An antibody Fv against a bacterial NYN domain-containing protein

Our target is a bacterial NYN domain-containing protein, and the sequence shown may be just one domain of it.

Target sequence: MADQERIALFIDGANLYATAKSLGFDIDYKRLLKEFQSRGKLIRAFYYTALVEDQEYSSIRPLVDWLDYNGYSVVTKPTKEFVDSLGRRKVKGNMDIELAVDAMEMAEHLDHIVLFSGDGDFRSLVEAIQRKGVRVSVVSTNATQPAMVADELRRQADEFIDIIHLASKIGRDAGDRPERAHRSAERRSPASPALDAELADDRLD

Starting antibody, heavy and light variable domains: VH: EVQLQQSGPELVKPGASVKISCKASGYTFIYAGINWVKQSHGKSLEWIGNIAPIIDRASYNQKFKGKATLTVDKSSTTAYMELRSLTSEDSAVYYCTRVQGKQLGFAYWGQGTTLTVSS VL: DIVMTQSHKFMSTSVGDRVSITCKASQDIIDYLAWYQQKPGQSPKLLIYSASNRHTGVPDRFTGSGSGTDFTFTISSVQAEDLAVYYCQQNLFSPDTFGGGTKLEIK

Here is the predicted structure of the unmutated complex.
Amino acid sequence: MADQERIALFIDGANLYATAKSLGFDIDYKRLLKEFQSRGKLIRAFYYTALVEDQEYSSIRPLVDWLDYNGYSVVTKPTKEFVDSLGRRKVKGNMDIELAVDAMEMAEHLDHIVLFSGDGDFRSLVEAIQRKGVRVSVVSTNATQPAMVADELRRQADEFIDIIHLASKIGRDAGDRPERAHRSAERRSPASPALDAELADDRLD
Amino acid sequence: EVQLQQSGPELVKPGASVKISCKASGYTFIYAGINWVKQSHGKSLEWIGNIAPIIDRASYNQKFKGKATLTVDKSSTTAYMELRSLTSEDSAVYYCTRVQGKQLGFAYWGQGTTLTVSS
Amino acid sequence: DIVMTQSHKFMSTSVGDRVSITCKASQDIIDYLAWYQQKPGQSPKLLIYSASNRHTGVPDRFTGSGSGTDFTFTISSVQAEDLAVYYCQQNLFSPDTFGGGTKLEIK
């Protein structure tokens, strides 16, 4: 009996990073994956992040590589610079459309989608996925002031998972943890995928 | 109104330890992390680390591991930073800070605590 | 660690002038950059977050721009009260790191 739901994770990288940072902890993406593997049959874990198109070298690459080797499908999109009407350089590019297209395309293969974002622009996506008969959980927080999750998104979801109740399970282990000098070639999970240069150091060790 | 009120100036001898407090008010303490920043006289700012009161866990800039210890007391809504084995290089102004929601910059700052390490 | 470089330690200007302060990151930080103003004897004050967004209550004359590795902070019409040190900060990679600061002096 396949009593487990077919689950996929859709992670808005920038939004999740900001949410965790506001609460004062870093995400351990290995622990996050393990937590959701325990809740059903995890089909895919998508991580969405934007890149600046013209960079010869991308600082996010060590994290992208780690995620790719460790059970995530990383989706990237070049960002574009433009000059607004005031002569200011701006960056254009978010991953909302890419995430939404992927979620709509995968819905027929899933029982449950877990969206890691508080962005209210996803309310219509959640409704559309639900009309396909797929259950949608939203992971964000209503505890901060201002709240990280839009009310309309939280109310649309079949389940709202406040990340404060996940923090101990998916947060990086305490920063006072001693480092052992002779640790084998074991990899450490990054605290923040786009945002933790320590992963690169561990992998180069 | 969010306020971070730090303990007063400290004058200490080399080799001693000091514990600086940061009393938070105007928000629910466990729902925001507290960051600590060092500013040596006339110099730039250095991030020391942060602590998440909700899970009582700290993360440190590698440069300050072994020097700084971050703790919280949820009942008094106070964050603490202990600096050990003080030297003249530890003389600085120390700030507690936090972000505001999705804005990742430090929107709220304590008034600063001046530490002078002198023999 | 990501090195944040503000190439000018000091800049002299006059009231009414336009001034621009630069900040360069050693690696791509997208738009995860903040600008702070610190007046003598005061705590730093957040002016700009996410490279170009003004924090609440910050006057229109303060603007930020740039992405990737090259960032600019501009005061469109300097006021006497703008005498301060200005710092950039990246907040994409741990540890958060700050530029060395640019002291704006009024002639």
């Amino acid at each position: 009996m396949a009593d487990q739901e077919r689950i996929a994770l859709f992670i808005d990288g920038a939004n999740l990073y900001a949410t965790a940072k506001s609460l004062g902890f870093d995400i351990d993406y290995k622990r996050l994956l393990k937590e959701f593997q325990s809740r059903g049959k995890l089909i895919r874990a998508f991580y969405y992040t934007a890149l600046v198109e013209d960079q010869e070298y991308s600082s996010i690459r060590p994290l992208v590589d780690w995620l790719d080797y460790n059970g995530y499908s990383v989706v990237t999109k070049p960002t574009k610079e433009f000059v607004d009407s005031l002569g200011r350089r701006k960056v254009k590019g978010n991953m909302d459309i890419e995430l939404a297209v992927d979620a709509m395309e995968m819905a027929e293969h899933l029982d449950h989608i877990v969206l890691f974002s508080g962005d209210g622009d996803f309310r219509s996506l959640v409704e559309a996925i639900q009309r396909k008969g797929v259950r949608v959980s939203v992971v964000s927080t209503n505890a901060t002031q201002p709240a990280m999750v839009a009310d309309e998104l939280r109310r649309q979801a079949d389940e709202f998972i406040d990340i404060i109740h996940l923090a101990s399970k998916i947060g990086r282990d305490a920063g006072d943890r001693p480092e052992r000098a002779h640790r084998s070639a074991e990899r450490r999970s990054p605290a923040s995928p786009a945002l933790d240069a320590e992963l690169a150091d561990d992998r180069l060790d | 109104e969010v306020q971070l009120q730090q303990s007063g100036p400290e004058l200490v001898k080399p080799g001693a330890s000091v514990k600086i407090s940061c009393k938070a008010s105007g928000y629910t303490f466990i729902y925001a992390g507290i960051n600590w920043v060092k500013q040596s006289h006339g110099k730039s700012l250095e991030w020391i680390g942060n602590i998440a009161p909700i899970i009582d866990r700290a993360s440190y800039n590698q440069k300050f591991k072994g020097k700084a210890t971050l703790t919280v007391d949820k009942s008094s809504t106070t964050a603490y930073m202990e600096l050990r084995s003080l030297t003249s290089e530890d003389s600085a102004v120390y700030y507690c800070t936090r972000v505001q929601g999705k804005q990742l910059g430090f929107a709220y700052w304590g008034q600063g605590t001046t530490l002078t390490v002198s023999s | 660690d990501i090195v944040m470089t503000q190439s000018h330690k000091f800049m002299s200007t006059s009231v009414g002038d336009r001034v621009s302060i630069t900040c360069k990151a050693s690696q791509d930080i997208i738009d995860y950059l903040a600008w702070y103003q610190q007046k003598p004897g005061q705590s730093p004050k957040l002016l700009i977050y996410s490279a170009s967004n003004r924090h609440t209550g910050v006057p229109d004359r303060f603007t930020g721009s740039g992405s990737g590795t090259d960032f600019t902070f501009t005061i469109s019409s300097v006021q006497a009260e703008d005498l301060a040190v200005y710092y950039c900060q990246q907040n994409l990679f741990s540890p958060d790191t700050f530029g060395g600061g640019t002291k704006l002096e009024i002639k």

Residues are numbered sequentially along each chain, not by an antibody scheme. The site takes in the target's helix bearing Tyr17, Lys21 and Ser22, the loop after it with Gly24 and Phe25, a helical patch around Ile164, and the stretch from Val52 to Ile60. All the structures and outcomes here are computed predictions about the interface, not measurements. Each step mutates the best design so far, the incumbent, and is compared with it.

We begin with two mutations together, heavy-chain G101L and light-chain S52R. The glycine, in CDR-H3, only grazes the target's Ala18, Ser22, Pro146 and Met148, while the serine, in CDR-L2, rests against the target's Lys90. The pair is a far poorer predicted binder, and the starting design stays. No reliable pose emerges, so we have no new contacts to read. Both side chains grow and either might crowd the interface, but this step cannot separate them.

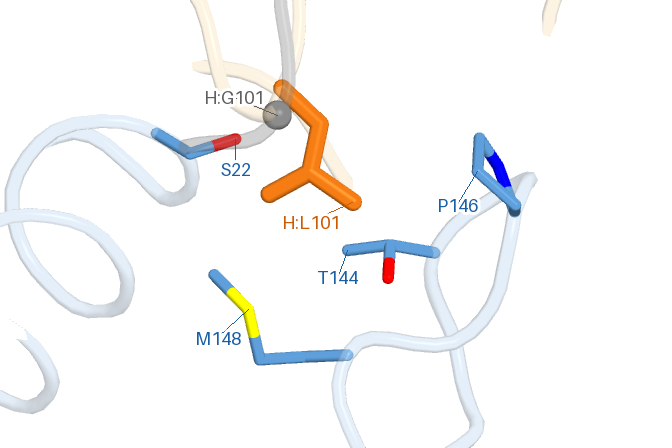
Heavy-chain G101L with the target's Ser22, Thr144, Pro146 and Met148, showing the old side chain in gray, the new one in orange and target residues in blue. These views use one predicted model apiece and draw its polar contacts as dashes; some don't hold up in repeat predictions, and the text doesn't count them.

Now take light-chain L92I, in CDR-L3, where the leucine just brushes the target's Tyr17. The modelled interaction gets stronger, and this becomes the incumbent. Isoleucine makes equally little contact with Tyr17. The pose shifts, and light-chain Gln27 and Asp28 stop packing against the target's Ser59 and Val52, respectively. These contacts do not explain the gain.

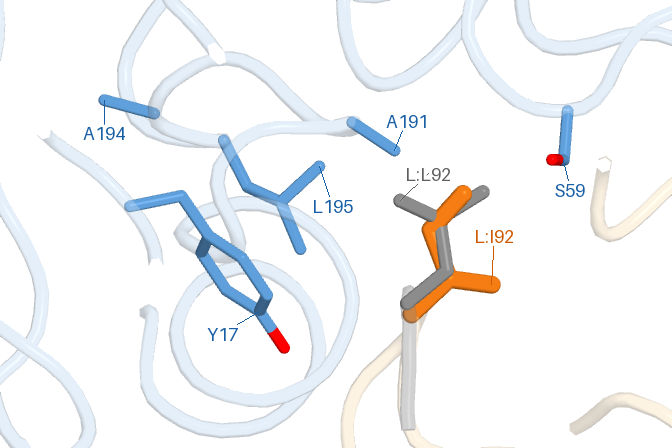
Light-chain L92I with the target's Tyr17, Ser59, Ala191, Ala194 and Leu195.

Heavy-chain V99M changes a CDR-H3 valine that sits against the target's Ser22. This design is predicted to bind better, so we carry it forward. Methionine reaches the target's Lys21 as well as Ser22. Heavy-chain Asn50 gains a hydrogen bond to the backbone of target Gly24, and the backbone of heavy-chain Gly101 gains one to Ser22, although heavy-chain Arg57 loses its packing on target Asp173. A longer, flexible, nonpolar side chain probably fits the end of this helix more closely and helps its neighbours settle.

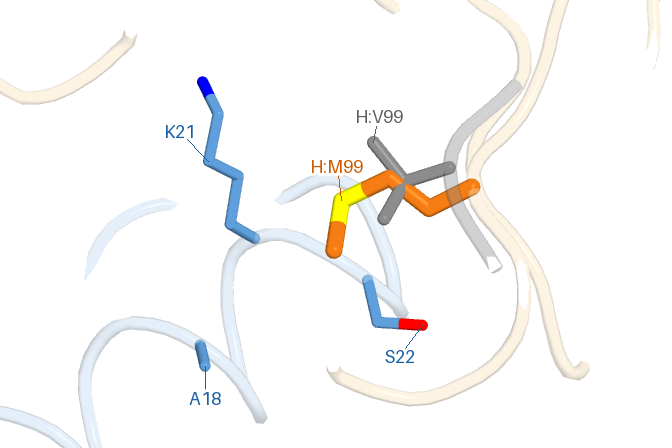
Heavy-chain V99M with the target's Ala18, Lys21 and Ser22.

In CDR-H2 we try heavy-chain I55G. The isoleucine lies against the target's Phe25, Ala167 and Ser168. The mutant comes out far behind in the prediction and is dropped. Glycine keeps no stable contact with the target. The likely cost is a largely hydrophobic patch left uncovered, perhaps along with a floppier loop.

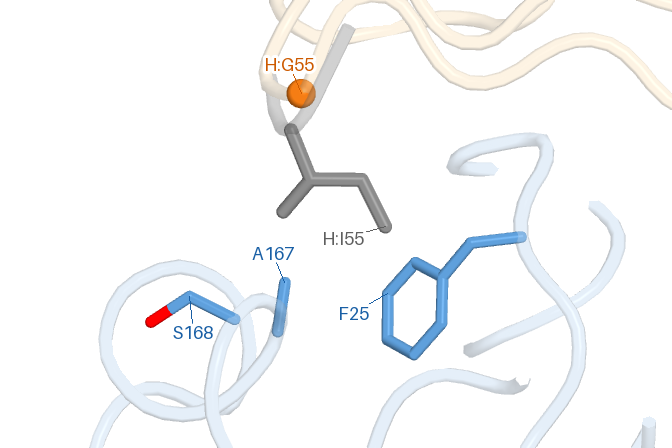
Heavy-chain I55G with the target's Phe25, Ala167 and Ser168.

The next step is heavy-chain Y31L, in CDR-H1, where the tyrosine leans on the target's Ala143 and Ile164. Predicted binding is about the same, and the incumbent stays. Leucine keeps both partners and adds the target's Thr144, while heavy-chain Lys102 picks up a hydrogen bond to the backbone of target Met148. This spot seems to take nonpolar bulk without needing an aromatic ring.

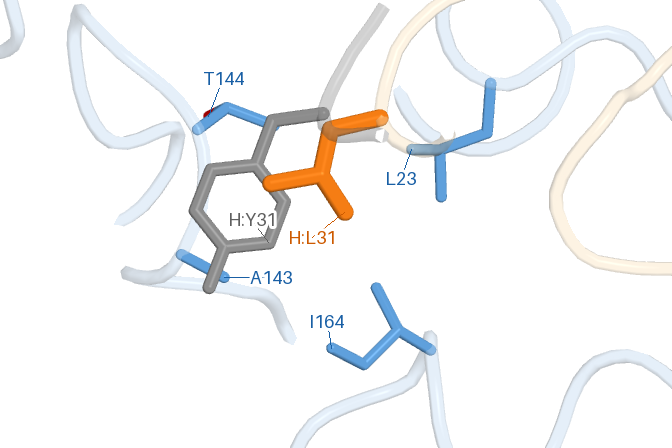
Heavy-chain Y31L with the target's Leu23, Ala143, Thr144 and Ile164.

We return to light-chain S52R, this time alone. In the incumbent, the serine has only a glancing contact with the target's Lys90. The modelled interaction is essentially unchanged, so we keep the serine. Yet arginine forms a salt bridge with the target's Glu81 and packs against its Val91, and heavy-chain contacts appear too, including the bond from Lys102 to target Met148. An exposed salt bridge may barely repay the water it displaces. This also points to heavy-chain G101L as the likelier problem in the opening pair, though the background has changed since then.

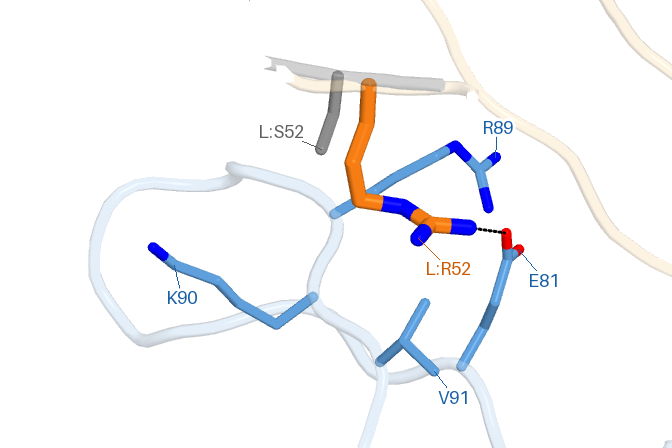
Light-chain S52R with the target's Glu81, Arg89, Lys90 and Val91.

Back in CDR-H2, heavy-chain I54L alters a residue that presses against the target's Ile164. The result is a better predicted binder and our new incumbent. Leucine has the same partner, but the pose shifts. Heavy-chain Lys102 bonds to the backbone of target Met148, and a salt bridge between light-chain Asp96 and target Lys21 is lost. We have seen that Lys102 bond appear without a predicted benefit, so it is a weak explanation. Perhaps leucine, branching farther from the backbone, simply fits Ile164 better.

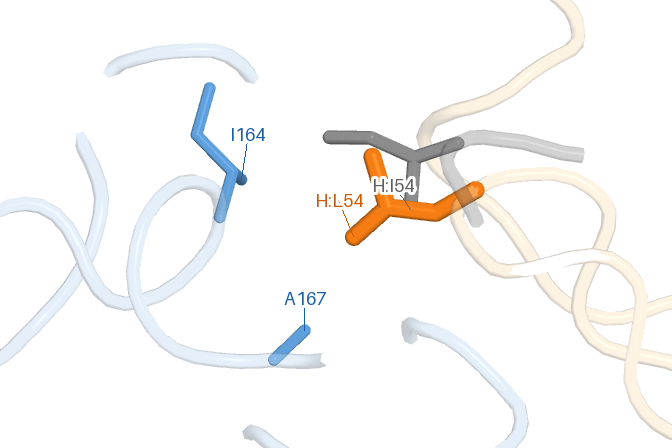
Heavy-chain I54L with the target's Ile164 and Ala167.

Light-chain I92L reverses an earlier mutation, at an isoleucine that still hardly meets the target's Tyr17. The prediction puts the two designs about level, and isoleucine stays. The restored leucine hydrogen-bonds to Tyr17 through its backbone, and light-chain Ser65 packs against the target's Arg89. So isoleucine's earlier advantage apparently depends on the surrounding residues and the pose.

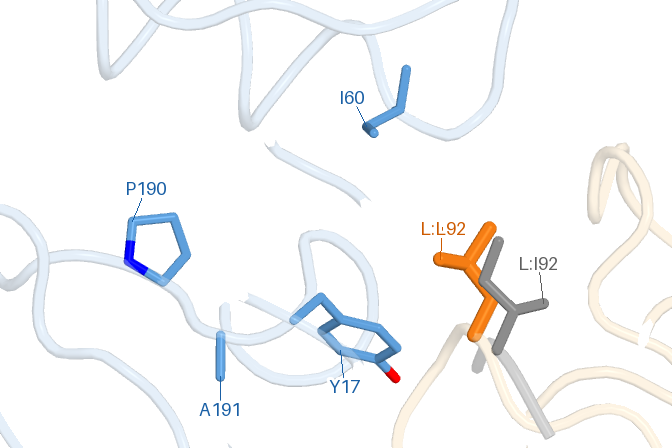
Light-chain I92L with the target's Tyr17, Ile60, Pro190 and Ala191.

With heavy-chain I55L we revisit the isoleucine covering the target's Phe25, Ala167 and Ser168. This version is predicted to bind about as well, and the incumbent holds. Leucine covers the same patch. Light-chain Gln27 gains contact with target Tyr57, while heavy-chain Gly33 and Arg57 lose hydrogen bonds to the backbone of target Leu23 and Gly171, respectively. Set beside the glycine result, this suggests that hydrophobic bulk matters here more than exact branching.

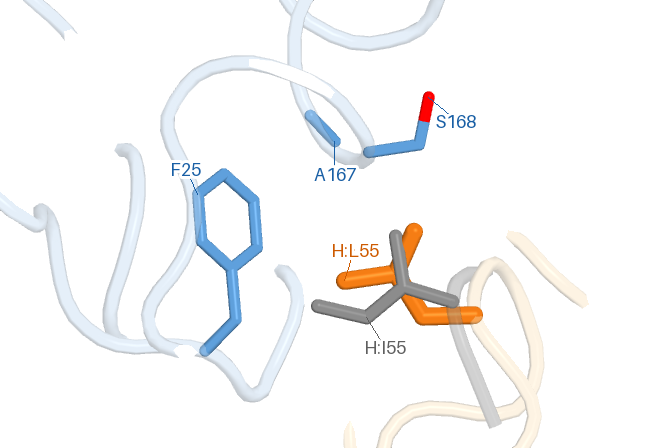
Heavy-chain I55L with the target's Phe25, Ala167 and Ser168.

One position over, heavy-chain L54Y replaces the leucine resting on the target's Ile164. The modelled interaction gets weaker, so leucine remains. Tyrosine touches both Ile164 and the target's His165, and the salt bridge from light-chain Asp96 to target Lys21 returns. But the pose shifts, heavy-chain Ile55 comes off target Phe25, and heavy-chain Arg57 loses its bond to the backbone of target Gly171. The ring is probably too large to fit without dislodging its neighbours in the loop.

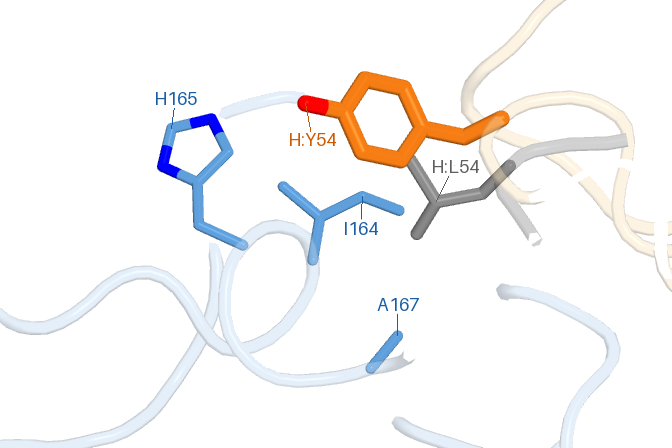
Heavy-chain L54Y with the target's Ile164, His165 and Ala167.

This step combines light-chain D28E and F93L. The aspartate, in CDR-L1, hydrogen-bonds through its backbone to the target's Ser59, and the phenylalanine, in CDR-L3, packs against that same serine. Together they come out ahead in the prediction, and both join the incumbent. In a shifted pose, Glu28 keeps that bond, lies against the target's Val52 and Gln55, and pairs backbone to backbone with its Tyr57 and Ser59. Leu93 only skims the target's Tyr17, Ser59 and Leu204. Light-chain Ile92 now packs against target Ser59 and Ile60, and light-chain Asp96 regains its salt bridge with target Lys21. The light chain seems to sit more snugly along this loop, but we cannot credit either mutation alone.

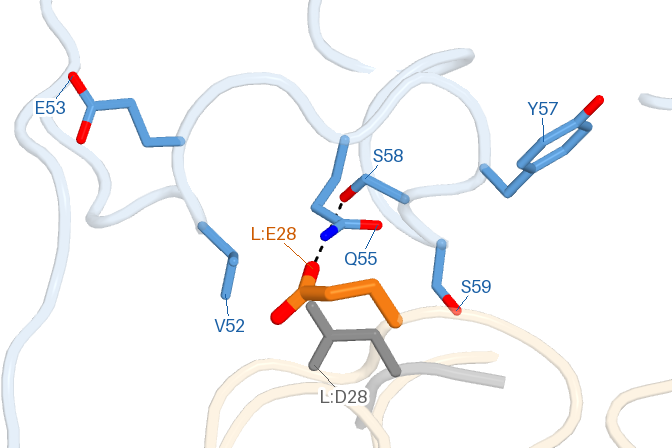
Light-chain D28E with the target's Val52, Glu53, Gln55, Tyr57, Ser58 and Ser59.

Nearby in CDR-L1 is light-chain I30R, at an isoleucine nestled against the target's Ile60. This one is predicted to bind far worse, and we set it aside. Arginine hydrogen-bonds to the target's Thr49 instead, and the pose moves. Light-chain Ser52 and Ser67 gain hydrogen bonds to target Lys90 and Glu81, but light-chain Glu28 loses its backbone pairing with target Tyr57, and heavy-chain Lys102 loses its packing on target Ala18 and its bond to Met148. A long, charged side chain at a hydrophobic contact plausibly unsettles both chains.

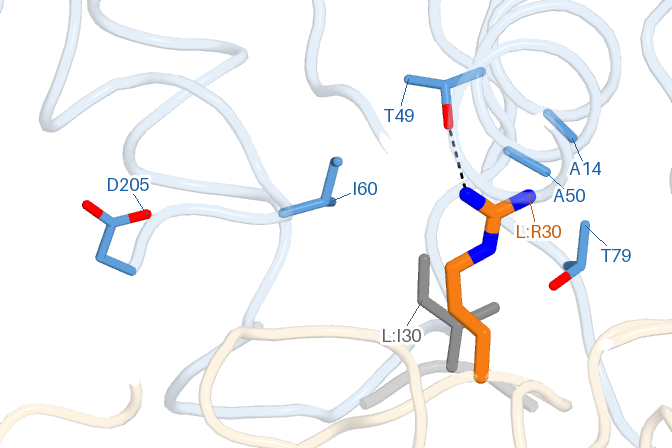
Light-chain I30R with the target's Ala14, Thr49, Ala50, Ile60, Thr79 and Asp205.

Now consider heavy-chain G33P, in CDR-H1. The glycine's backbone hydrogen-bonds to the backbone of the target's Ser22 and Leu23. The modelled interaction gets much weaker, and the incumbent stands. Proline packs against the target's Ser22, Leu23 and Gly24, but those hydrogen bonds are gone. As the pose shifts, heavy-chain Asn50 loses its bond to Gly24, and heavy-chain Ile55 leaves target Ala167 and Ser168. Proline has no amide hydrogen to donate, and its ring probably obstructs the close approach that glycine allows.

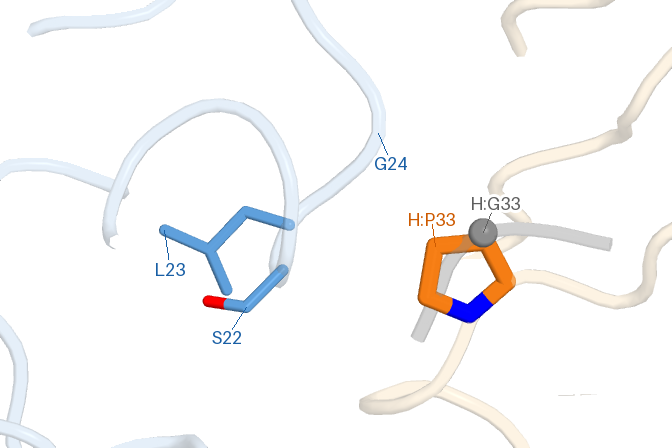
Heavy-chain G33P with the target's Ser22, Leu23 and Gly24.

Heavy-chain G33R changes that same glycine, with its backbone bonds to the target's Ser22 and Leu23. It is a far poorer predicted binder, so glycine stays. The antibody takes a different pose, with arginine forming salt bridges to the target's Asp102 and Glu105. Arginine does have an amide hydrogen, so the problem it shares with proline is likely a lack of room for a side chain.

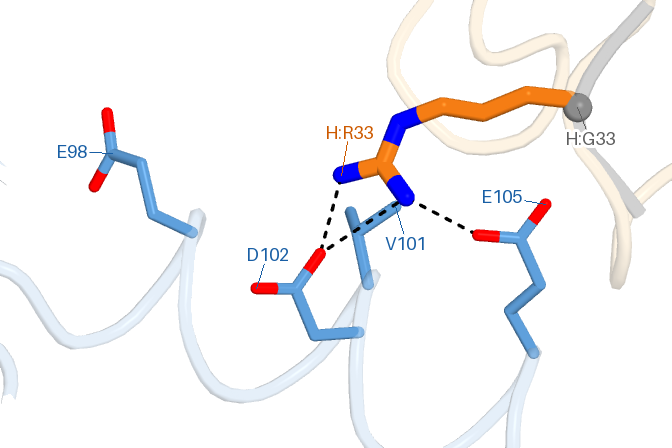
Heavy-chain G33R with the target's Glu98, Val101, Asp102 and Glu105, the old binder being laid onto the new pose.

The best design overall therefore carries heavy-chain I54L and V99M with light-chain D28E, L92I and F93L. It is predicted to bind far better than the starting antibody, and its interface is modelled with confidence.

Final antibody: VH: EVQLQQSGPELVKPGASVKISCKASGYTFIYAGINWVKQSHGKSLEWIGNIAPLIDRASYNQKFKGKATLTVDKSSTTAYMELRSLTSEDSAVYYCTRMQGKQLGFAYWGQGTTLTVSS VL: DIVMTQSHKFMSTSVGDRVSITCKASQEIIDYLAWYQQKPGQSPKLLIYSASNRHTGVPDRFTGSGSGTDFTFTISSVQAEDLAVYYCQQNILSPDTFGGGTKLEIK

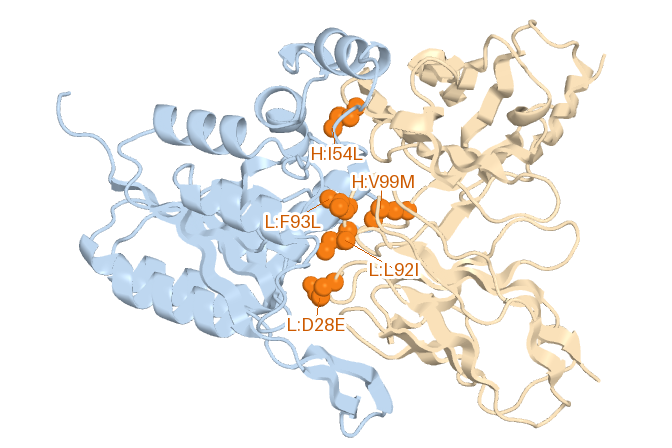
The whole final complex, with the target in pale blue, the binder in pale orange and the side chains that differ from the start as orange spheres.

So what does this target want? In the heavy chain, the predictions favor glycine at 33, bonding to the backbone of target Ser22 and Leu23, and methionine at 99, against target Lys21 and Ser22. They favor leucine at 54, on target Ile164, and isoleucine or leucine at 55, over target Phe25, Ala167 and Ser168. Position 31 accepts tyrosine or leucine, and glycine looks the safer choice at 101.

In the light chain, they favor isoleucine at 30, against target Ile60, and Glu28 together with Leu93, beside the target loop around Ser59. Isoleucine is kept at 92, though its edge over leucine depends on context.

The predictions argue against proline or arginine at heavy-chain 33, tyrosine at heavy-chain 54, glycine at heavy-chain 55 and arginine at light-chain 30. An added salt bridge at light-chain 52 brings no clear predicted gain. What they favor throughout is well-fitted aliphatic packing that lets the two backbones stay close.